# Tracing substitutions in a minibinder against RsfS

The target is the bacterial ribosomal silencing factor RsfS.

Target sequence: MSLSAEEKAHLSTEAALDKKASHVVLLDVRRTSSFTDYFLICSGSSDRQVQTIADAIDESLGKRGIAALGVEGYQEARWVLMDYGDLVIHIFQEETRRYYDLERLWGSAAQLPTPQGSPVQP

Starting binder sequence: LLERLKAINVEDLSPEEQRDFIELVIDVLEETRENQDREGIRVVHDRLLEFLEAQGNEEQAEQLRKFEVFIDSGDYRMAWHPVASVADVVLNQL

The two are predicted to dock like this:
Amino acid sequence: MSLSAEEKAHLSTEAALDKKASHVVLLDVRRTSSFTDYFLICSGSSDRQVQTIADAIDESLGKRGIAALGVEGYQEARWVLMDYGDLVIHIFQEETRRYYDLERLWGSAAQLPTPQGSPVQP
Amino acid sequence: LLERLKAINVEDLSPEEQRDFIELVIDVLEETRENQDREGIRVVHDRLLEFLEAQGNEEQAEQLRKFEVFIDSGDYRMAWHPVASVADVVLNQL
Repeated sequence: MSLSAEEKAHLSTEAALDKKASHVVLLDVRRTSSFTDYFLICSGSSDRQVQTIADAIDESLGKRGIAALGVEGYQEARWVLMDYGDLVIHIFQEETRRYYDLERLWGSAAQLPTPQGSPVQP
Repeated sequence: LLERLKAINVEDLSPEEQRDFIELVIDVLEETRENQDREGIRVVHDRLLEFLEAQGNEEQAEQLRKFEVFIDSGDYRMAWHPVASVADVVLNQL
């Protein structure tokens, strides 16, 4: 039971928000990336919240038969990367998010609506 | 593809050659993703960094250097995805 990349992105966004992720940004990179269709970027306030957000996403997509191709960074939980192929999810603590500044790399991507509605800064 | 990437001289490239180089980087990245080739991603990272330094693109070079730690530690996806993003950005700049 495969979902589209957009459906996976929305389910993942909902799961992150349910666990109170902050600064949630969903990017449509189909026109600017050769490698994936969507990025989801969000923040948790602690190691545990970052892990809880990752767990919620894994559970939500897992209920639909979708497993990540890989998950890295879960144990330290300063930056968790969940790779679904056509969707890539980054869950940060804010200090780490600011240091790597991945959003600068994707500054021209189309931001999709989220309850927070914030555009990706260039 | 990887051997071709290793052999290119990144100094004094014309704009067309710069674009050709980045397109080759992207092709190699697709191959390394499929095979999860850690040594391949190291070559891509190092060659892209050399290109950026030769072009004077210090903003993107600084971004790329931040990810060297993941190449060394074997955190493949933590290395691969940011390198791929830098390559996308650079291609879009050209």

All structures and effects on binding described here are computed, not measured.

## Aspartate in place of Asn57, lysine in place of Met78

The first candidate puts aspartate in place of the binder's Asn57, a loop residue without lasting target contact, and lysine in place of its Met78. In helix 5, Met78 rests against target Glu72, Trp79 and Leu81, and its backbone hydrogen-bonds to Glu72.

Predicted affinity rises, and this candidate becomes the current lead. Lys78 gives up target Leu81 but adds a hydrogen bond to the Trp79 backbone, while binder Tyr76 gains a backbone bond to Glu72. Since Asp57 makes no lasting contact either, lysine is the likelier contributor, though neither substitution is tested alone.

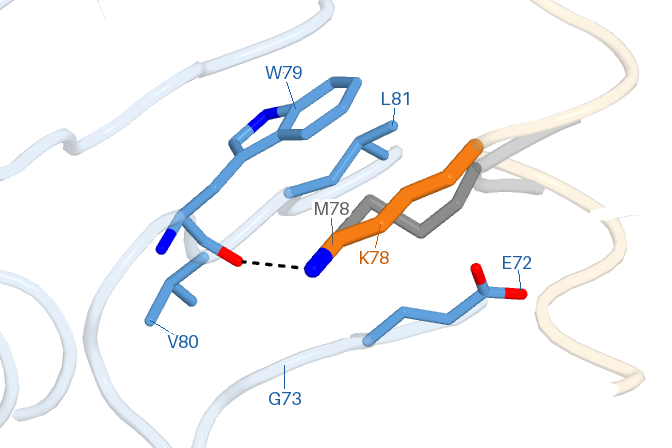
Lysine (orange) in place of Met78 (gray), with target residues including Glu72, Trp79 and Leu81 in blue. Here and below, any dashes link polar atoms that lie close in one sampled model; only those that persist from model to model count as bonds in the text.

## Aspartate in place of Phe67, glutamate in place of Asp75

Binder Phe67, in helix 4, lies against target Trp79, Tyr100 and Leu102, while the binder's loop residue Asp75 sits near the like-charged target Glu72. They become aspartate and glutamate, respectively.

Predicted binding is about the same, so the current lead stays. Asp67 only grazes the target, but Glu75 bonds to the backbone of target Gly73, and binder Glu59 and Gln60 reach target Arg104. These gains may offset the missing ring.

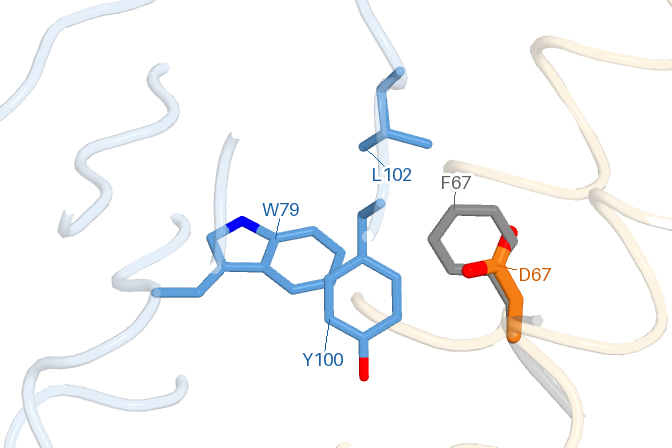
Aspartate in place of Phe67, beside target Trp79, Tyr100 and Leu102.

## Alanine in place of Glu30, isoleucine in place of Arg77

Alanine replaces Glu30, which touches target Phe35 from helix 2. Isoleucine replaces Arg77 of helix 5, whose contacts include a salt bridge to target Asp83 and a hydrogen bond to the backbone of target Leu69.

Predicted affinity holds level, and neither is kept. Ala30 scarcely reaches Phe35. Ile77 loses both polar links but retains the backbone bond to target Glu72 and contact with Gly70 and Leu81, which may be enough here.

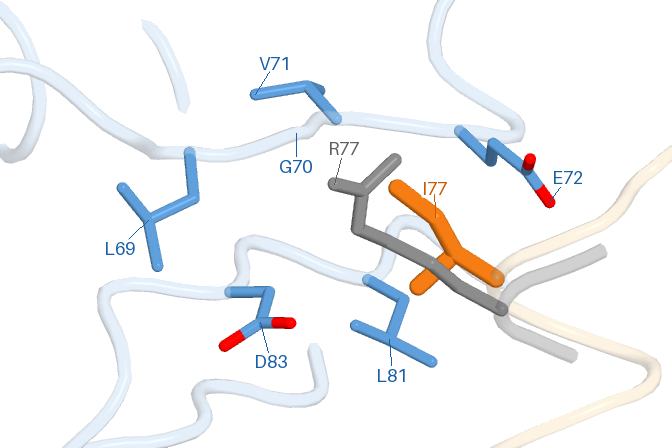
Isoleucine in place of Arg77, near target Leu69, Glu72, Leu81 and Asp83.

## Threonine in place of Gln63, isoleucine in place of Val89

Binder Gln63, in helix 4, hydrogen-bonds to target Arg104 and the backbones of Tyr100 and Asp101. Both it and binder Val89, in helix 5, touch target Leu105. This candidate makes them threonine and isoleucine.

The pair leaves predicted binding essentially unchanged and is set aside. Both new residues meet Leu105, and Thr63 still bonds to Arg104, suggesting that the lost backbone bonds are dispensable.

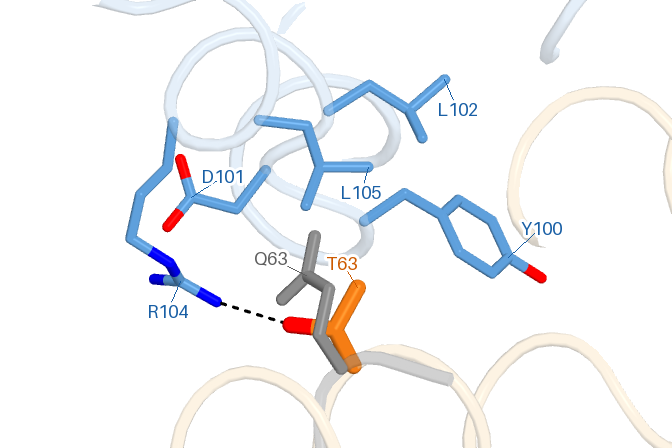
Threonine in place of Gln63, with target Tyr100, Asp101, Arg104 and Leu105.

## Alanine in place of Gln63, leucine in place of Asp75

Alanine now removes the binder's Gln63 amide, which bonds to target Tyr100, Asp101 and Arg104. Leucine replaces binder Asp75 beside the acidic target Glu72.

There is no appreciable shift in predicted affinity, and the current lead stands. Ala63 only brushes the target, while Leu75 settles against Glu72. Either both changes matter little, or relief of charge repulsion balances the lost bonds.

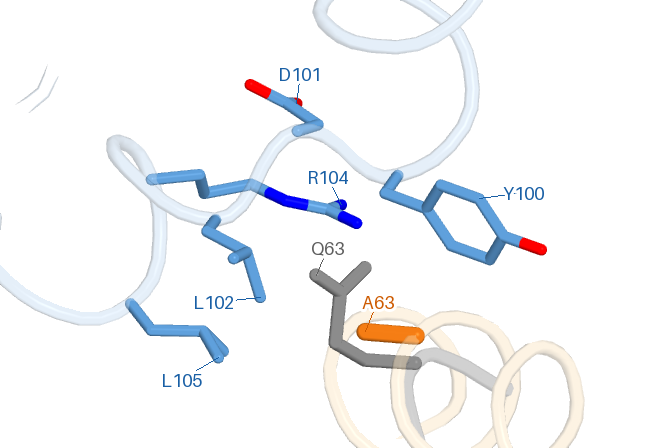
Alanine in place of Gln63, facing target Tyr100, Asp101, Arg104 and Leu105.

## Phenylalanine in place of Leu29, glutamine in place of Arg33

Both substitutions fall in the binder's helix 2. Phenylalanine replaces Leu29, which leans on target Phe35, and glutamine replaces Arg33, which bonds to the Phe35 backbone and forms a salt bridge with target Asp83.

The pair is predicted to diminish binding and is dropped. Neither new residue holds a target contact, and binder Ile26 and Glu30 also lose Phe35. The larger ring, the missing charge or both may unsettle this helix.

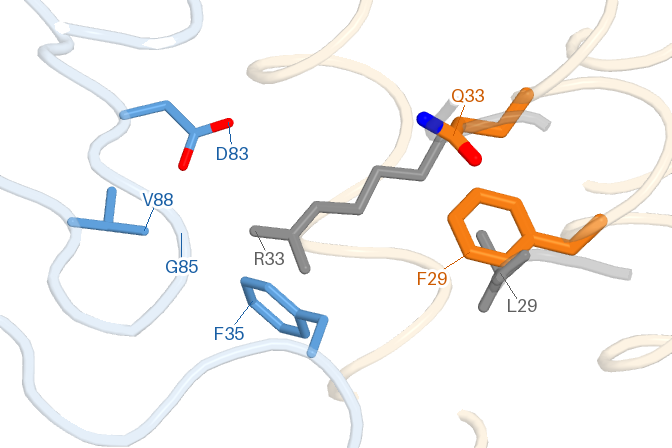
Glutamine in place of Arg33 and phenylalanine in place of Leu29, near target Phe35 and Asp83.

## Phenylalanine in place of Leu29, isoleucine in place of Val89

Phenylalanine again replaces binder Leu29 beside target Phe35, this time with isoleucine in place of Val89, a neighbor of target Leu105.

Predicted affinity falls, so the current lead remains. Ile89 keeps its contact, but binder positions 26, 29 and 30 all lose Phe35, and binder Arg33 loses its salt bridge. Because Ile89 was tolerated earlier, the likely cause is a ring that fits poorly at position 29.

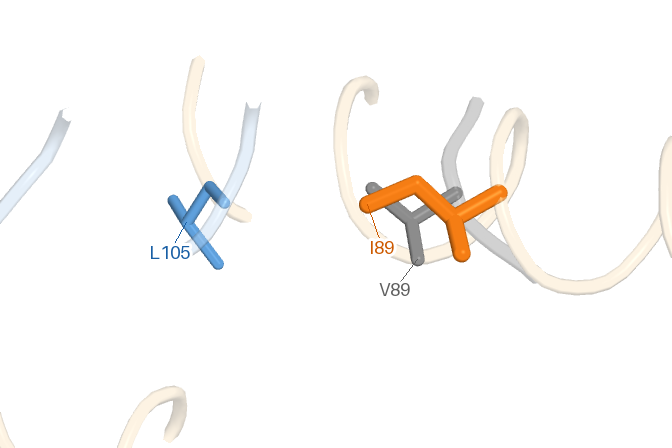
Isoleucine in place of Val89, next to target Leu105.

## Valine in place of Phe70, phenylalanine in place of Lys78

Valine replaces Phe70, which contacts target Trp79 and Tyr100 from helix 4. Phenylalanine replaces binder Lys78, the hydrogen-bond partner of the Trp79 backbone.

This candidate lowers predicted affinity and is discarded. Val70 keeps both neighbors. Phe78 adds contact with target Gly73 and Leu81, but its ring cannot donate the hydrogen bond. That loss, or the smaller surface of valine, could explain the result.

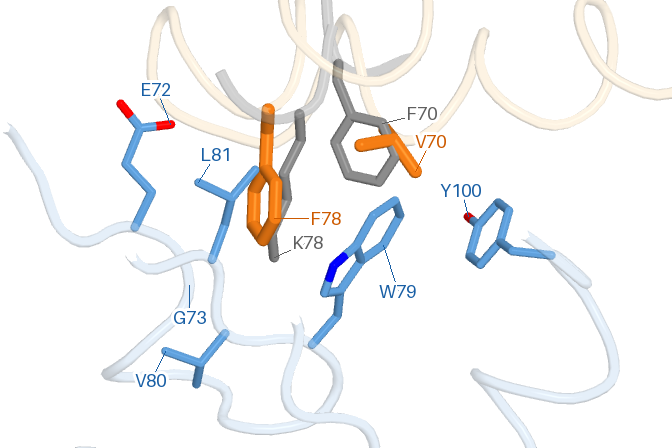
Phenylalanine in place of Lys78 and valine in place of Phe70, with target Glu72, Trp79, Leu81 and Tyr100.

## Glycine in place of Asp12, lysine in place of Glu30

The binder's Asp12, in a loop with no persistent target contact, becomes glycine. Its Glu30, lying against target Phe35, becomes lysine.

Together they are predicted to boost binding, and both enter the current lead. Lys30 touches target Ser34 as well as Phe35, and binder Pro82 meets target Leu102. Lysine's longer hydrocarbon stem may cover the Phe35 loop better, although an indirect effect of the flexible glycine cannot be excluded.

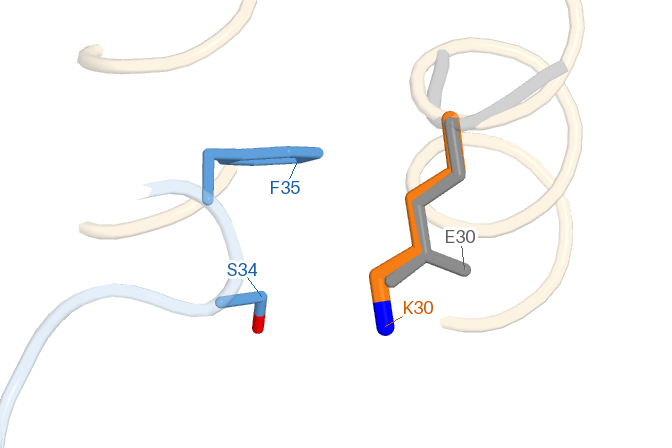
Lysine in place of Glu30, alongside target Ser34 and Phe35.

## Alanine in place of Arg77, isoleucine in place of Val86

In the binder's helix 5, alanine replaces Arg77, with its polar links to target Leu69 and Asp83. Isoleucine replaces Val86, which touches target Leu105.

Predicted binding hardly moves, and neither is adopted. Ile86 still meets Leu105, and Ala77 keeps the backbone bond to target Glu72 and contact with Leu81. Arginine again appears replaceable, perhaps because the main chain does much of the work here.

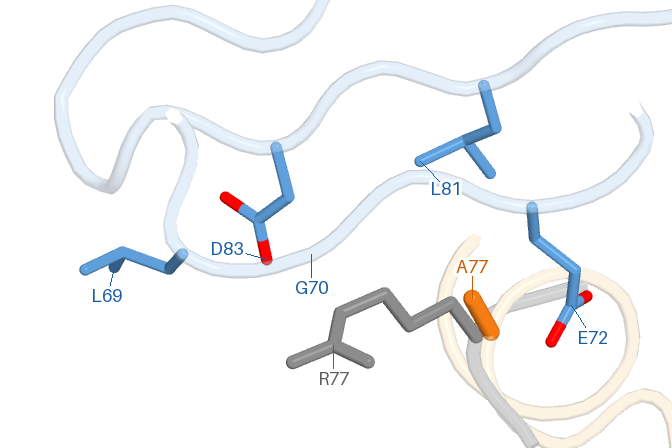
Alanine in place of Arg77, with target Leu69, Glu72, Leu81 and Asp83.

## Asparagine in place of Gln63, arginine in place of Lys78

Asparagine shortens binder Gln63, which bonds to target Tyr100, Asp101 and Arg104. Arginine replaces binder Lys78 against target Glu72 and Trp79.

Predicted affinity falls, leaving the current lead in place. Asn63 retains only target Leu105, while Arg78 preserves lysine's contacts and adds target Leu81. Position 63 has tolerated shorter residues, so the bulkier arginine is the suspect, but its contacts do not show why.

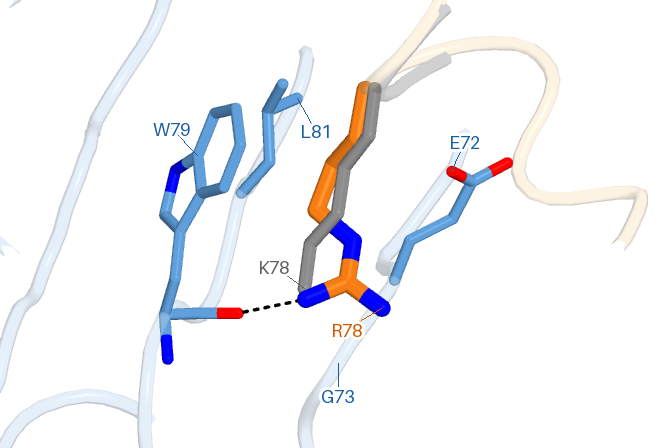
Arginine in place of Lys78, beside target Glu72, Trp79 and Leu81.

## Methionine in place of both Arg33 and Lys78

Binder Arg33 pairs with target Asp83 and bonds to the backbones of Phe35 and Gly85, while binder Lys78 bonds to the backbone of target Trp79. Each becomes methionine.

The substitutions are predicted to diminish binding and are not kept. Met33 makes only glancing contact with Asp83, and Met78 trades the Trp79 bond for contact with target Leu81. Losing positively charged hydrogen-bond donors near an acidic surface is a plausible cause, though their shares cannot be separated.

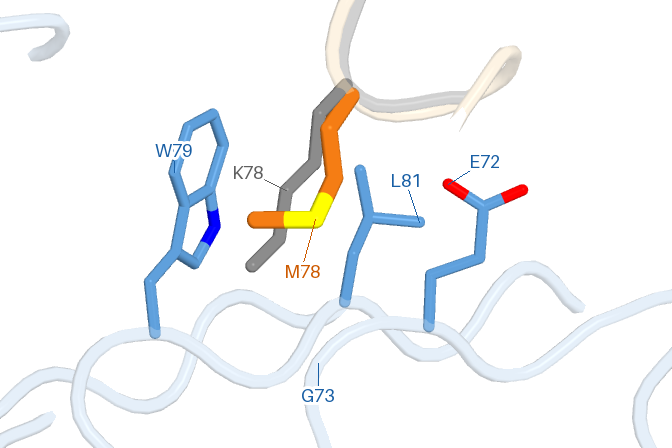
Methionine in place of Lys78, near target Glu72, Trp79 and Leu81.

## Isoleucine in place of Lys66, glutamine in place of Lys78

Isoleucine replaces Lys66 of helix 4, which touches target Tyr99 and Tyr100 and bonds to the Tyr99 backbone. Glutamine replaces binder Lys78 beside target Glu72 and Trp79.

Predicted affinity falls, and the candidate is set aside. Ile66 keeps only Tyr100. Gln78 preserves the Trp79 hydrogen bond, so the cost may lie in its missing charge or in the lost hold on Tyr99.

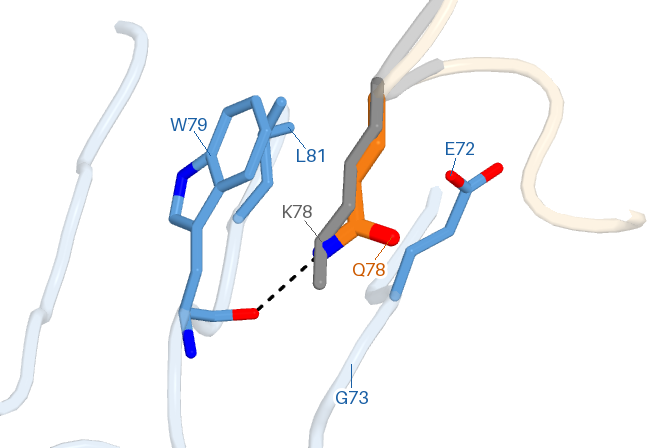
Glutamine in place of Lys78, with target Glu72, Trp79 and Leu81.

## Phenylalanine in place of both Asp75 and Tyr76

Binder Asp75 holds a negative charge near target Glu72, and binder Tyr76, at the start of helix 5, bonds to that glutamate through its backbone. Both become phenylalanine.

With this pair predicted affinity rises, making it the current lead. Phe75 lies against Glu72, and Phe76 keeps the backbone bond. Exchanging repulsion for contact may help, but leucine at 75 brought no net gain alongside Ala63, so ring size or the change at 76 may also matter.

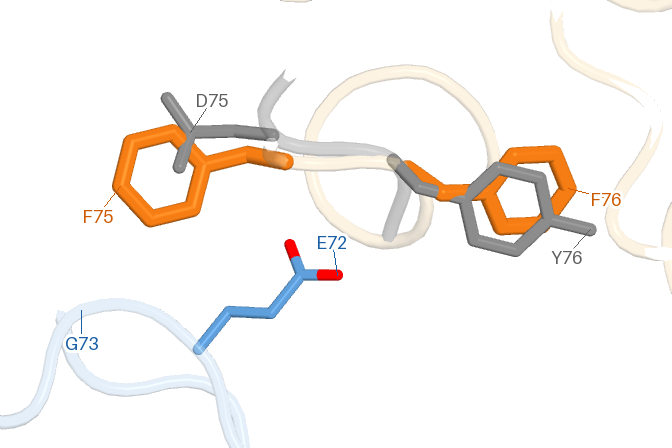
Phenylalanine in place of both Asp75 and Tyr76, beside target Glu72 and Gly73.

## Leucine in place of Phe67, isoleucine in place of Val89

Leucine replaces binder Phe67 among target Trp79, Tyr100 and Leu102, and isoleucine replaces binder Val89 next to target Leu105.

The combination is predicted to diminish binding and is dropped. Ile89 keeps its neighbor, but Leu67 has no lasting target contact. Lost hydrophobic contact is a reasonable explanation, provided that aspartate's earlier tolerance at 67 reflected compensation elsewhere.

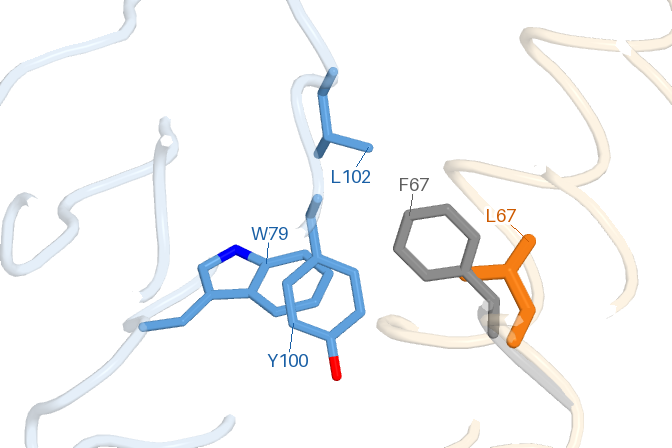
Leucine in place of Phe67, with target Trp79, Tyr100 and Leu102.

## Arginine in place of Gln63, tyrosine in place of Phe67

Binder Gln63, now touching target Leu105 and bonding to the Asp101 backbone, becomes arginine. Binder Phe67, against target Trp79, Tyr100 and Leu102, becomes tyrosine.

Predicted affinity falls below that of the current lead, which stays. Tyr67 bonds to the Tyr100 backbone and exchanges Trp79 for Leu105. Arg63 approaches target Arg104, which loses a salt bridge with binder Glu59. Repulsion between the arginines seems likely, though tyrosine may contribute.

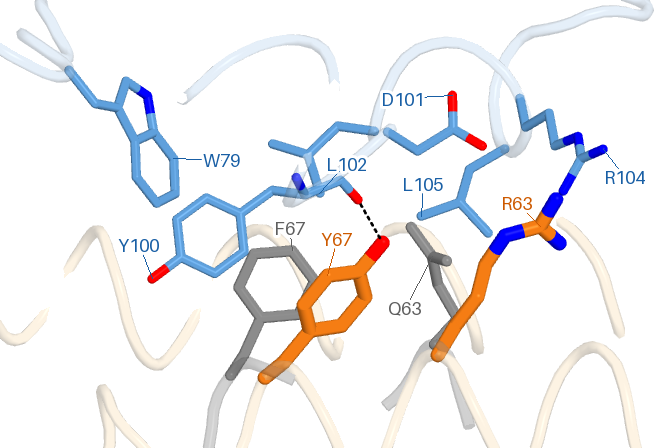
Arginine in place of Gln63 and tyrosine in place of Phe67, near target Trp79, Tyr100, Arg104 and Leu105.

## Leucine in place of Phe70, phenylalanine in place of Trp80

Leucine replaces binder Phe70 against target Trp79 and Tyr100. Phenylalanine replaces Trp80, which meets target Phe35 from helix 5.

These substitutions are predicted to boost binding and join the current lead. Both keep their partners, while binder Phe67 shifts from target Trp79 to Leu105, binder Phe75 reaches target Gly73, and binder Arg77 forms a salt bridge with target Glu72. Somewhat smaller hydrophobic groups may let the surfaces settle together, but neither can be credited alone.

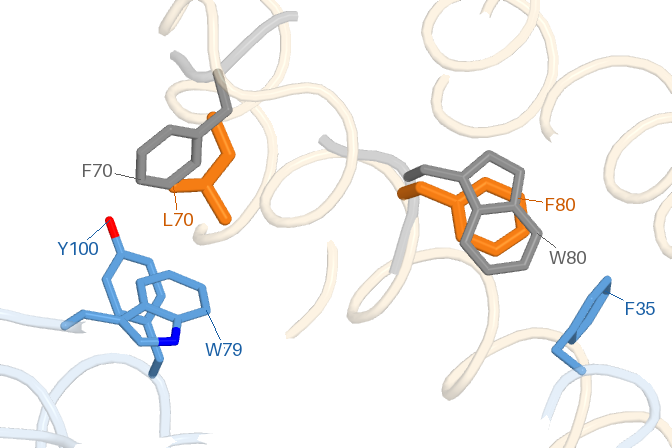
Leucine in place of Phe70 and phenylalanine in place of Trp80, with target Phe35, Trp79 and Tyr100.

## The resulting design

This last candidate is the best overall, with predicted binding far better than that of the starting binder. It carries forward Gly12, Lys30, Asp57, Leu70, Phe75, Phe76, Lys78 and Phe80.

Final binder sequence: LLERLKAINVEGLSPEEQRDFIELVIDVLKETRENQDREGIRVVHDRLLEFLEAQGDEEQAEQLRKFEVLIDSGFFRKAFHPVASVADVVLNQL

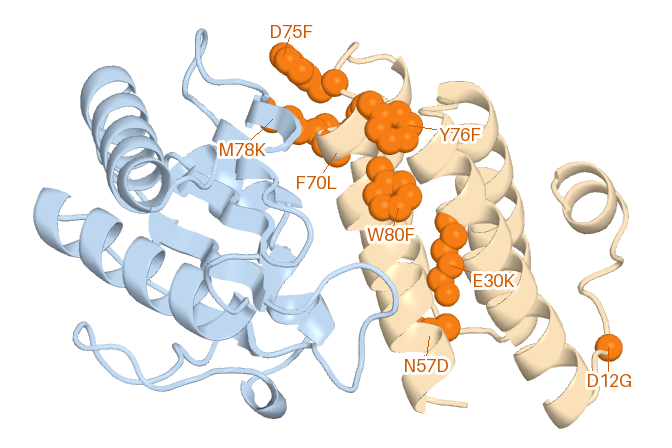
The whole final complex, with the target pale blue, the binder pale orange and the substituted side chains as orange spheres.

## What RsfS wants from a binder

The predictions favor hydrophobic cover for two target patches. Binder Ile26, Leu29, Phe80, Ala84 and the long side chain of Lys30 surround target Phe35. Binder Phe67, Leu70, Pro82, Val86 and Val89 cover the surface formed by target Trp79, Tyr100, Leu102, Leu105 and Trp106.

Around target Glu72, they favor backbone hydrogen bonds from binder positions 76 to 78, with phenylalanines at 75 and 76 and lysine at 78. Every candidate replacing that lysine has lower predicted affinity, although each carries a second substitution. Long hydrogen-bond donors at binder positions 33 and 66 also appear worth keeping, whereas 63 and 77 can accept smaller side chains.

With the caution that all substitutions come in pairs, the predictions argue against phenylalanine at binder position 29, a neutral residue at 33, leucine at 67, and a positive charge at 63 beside target Arg104.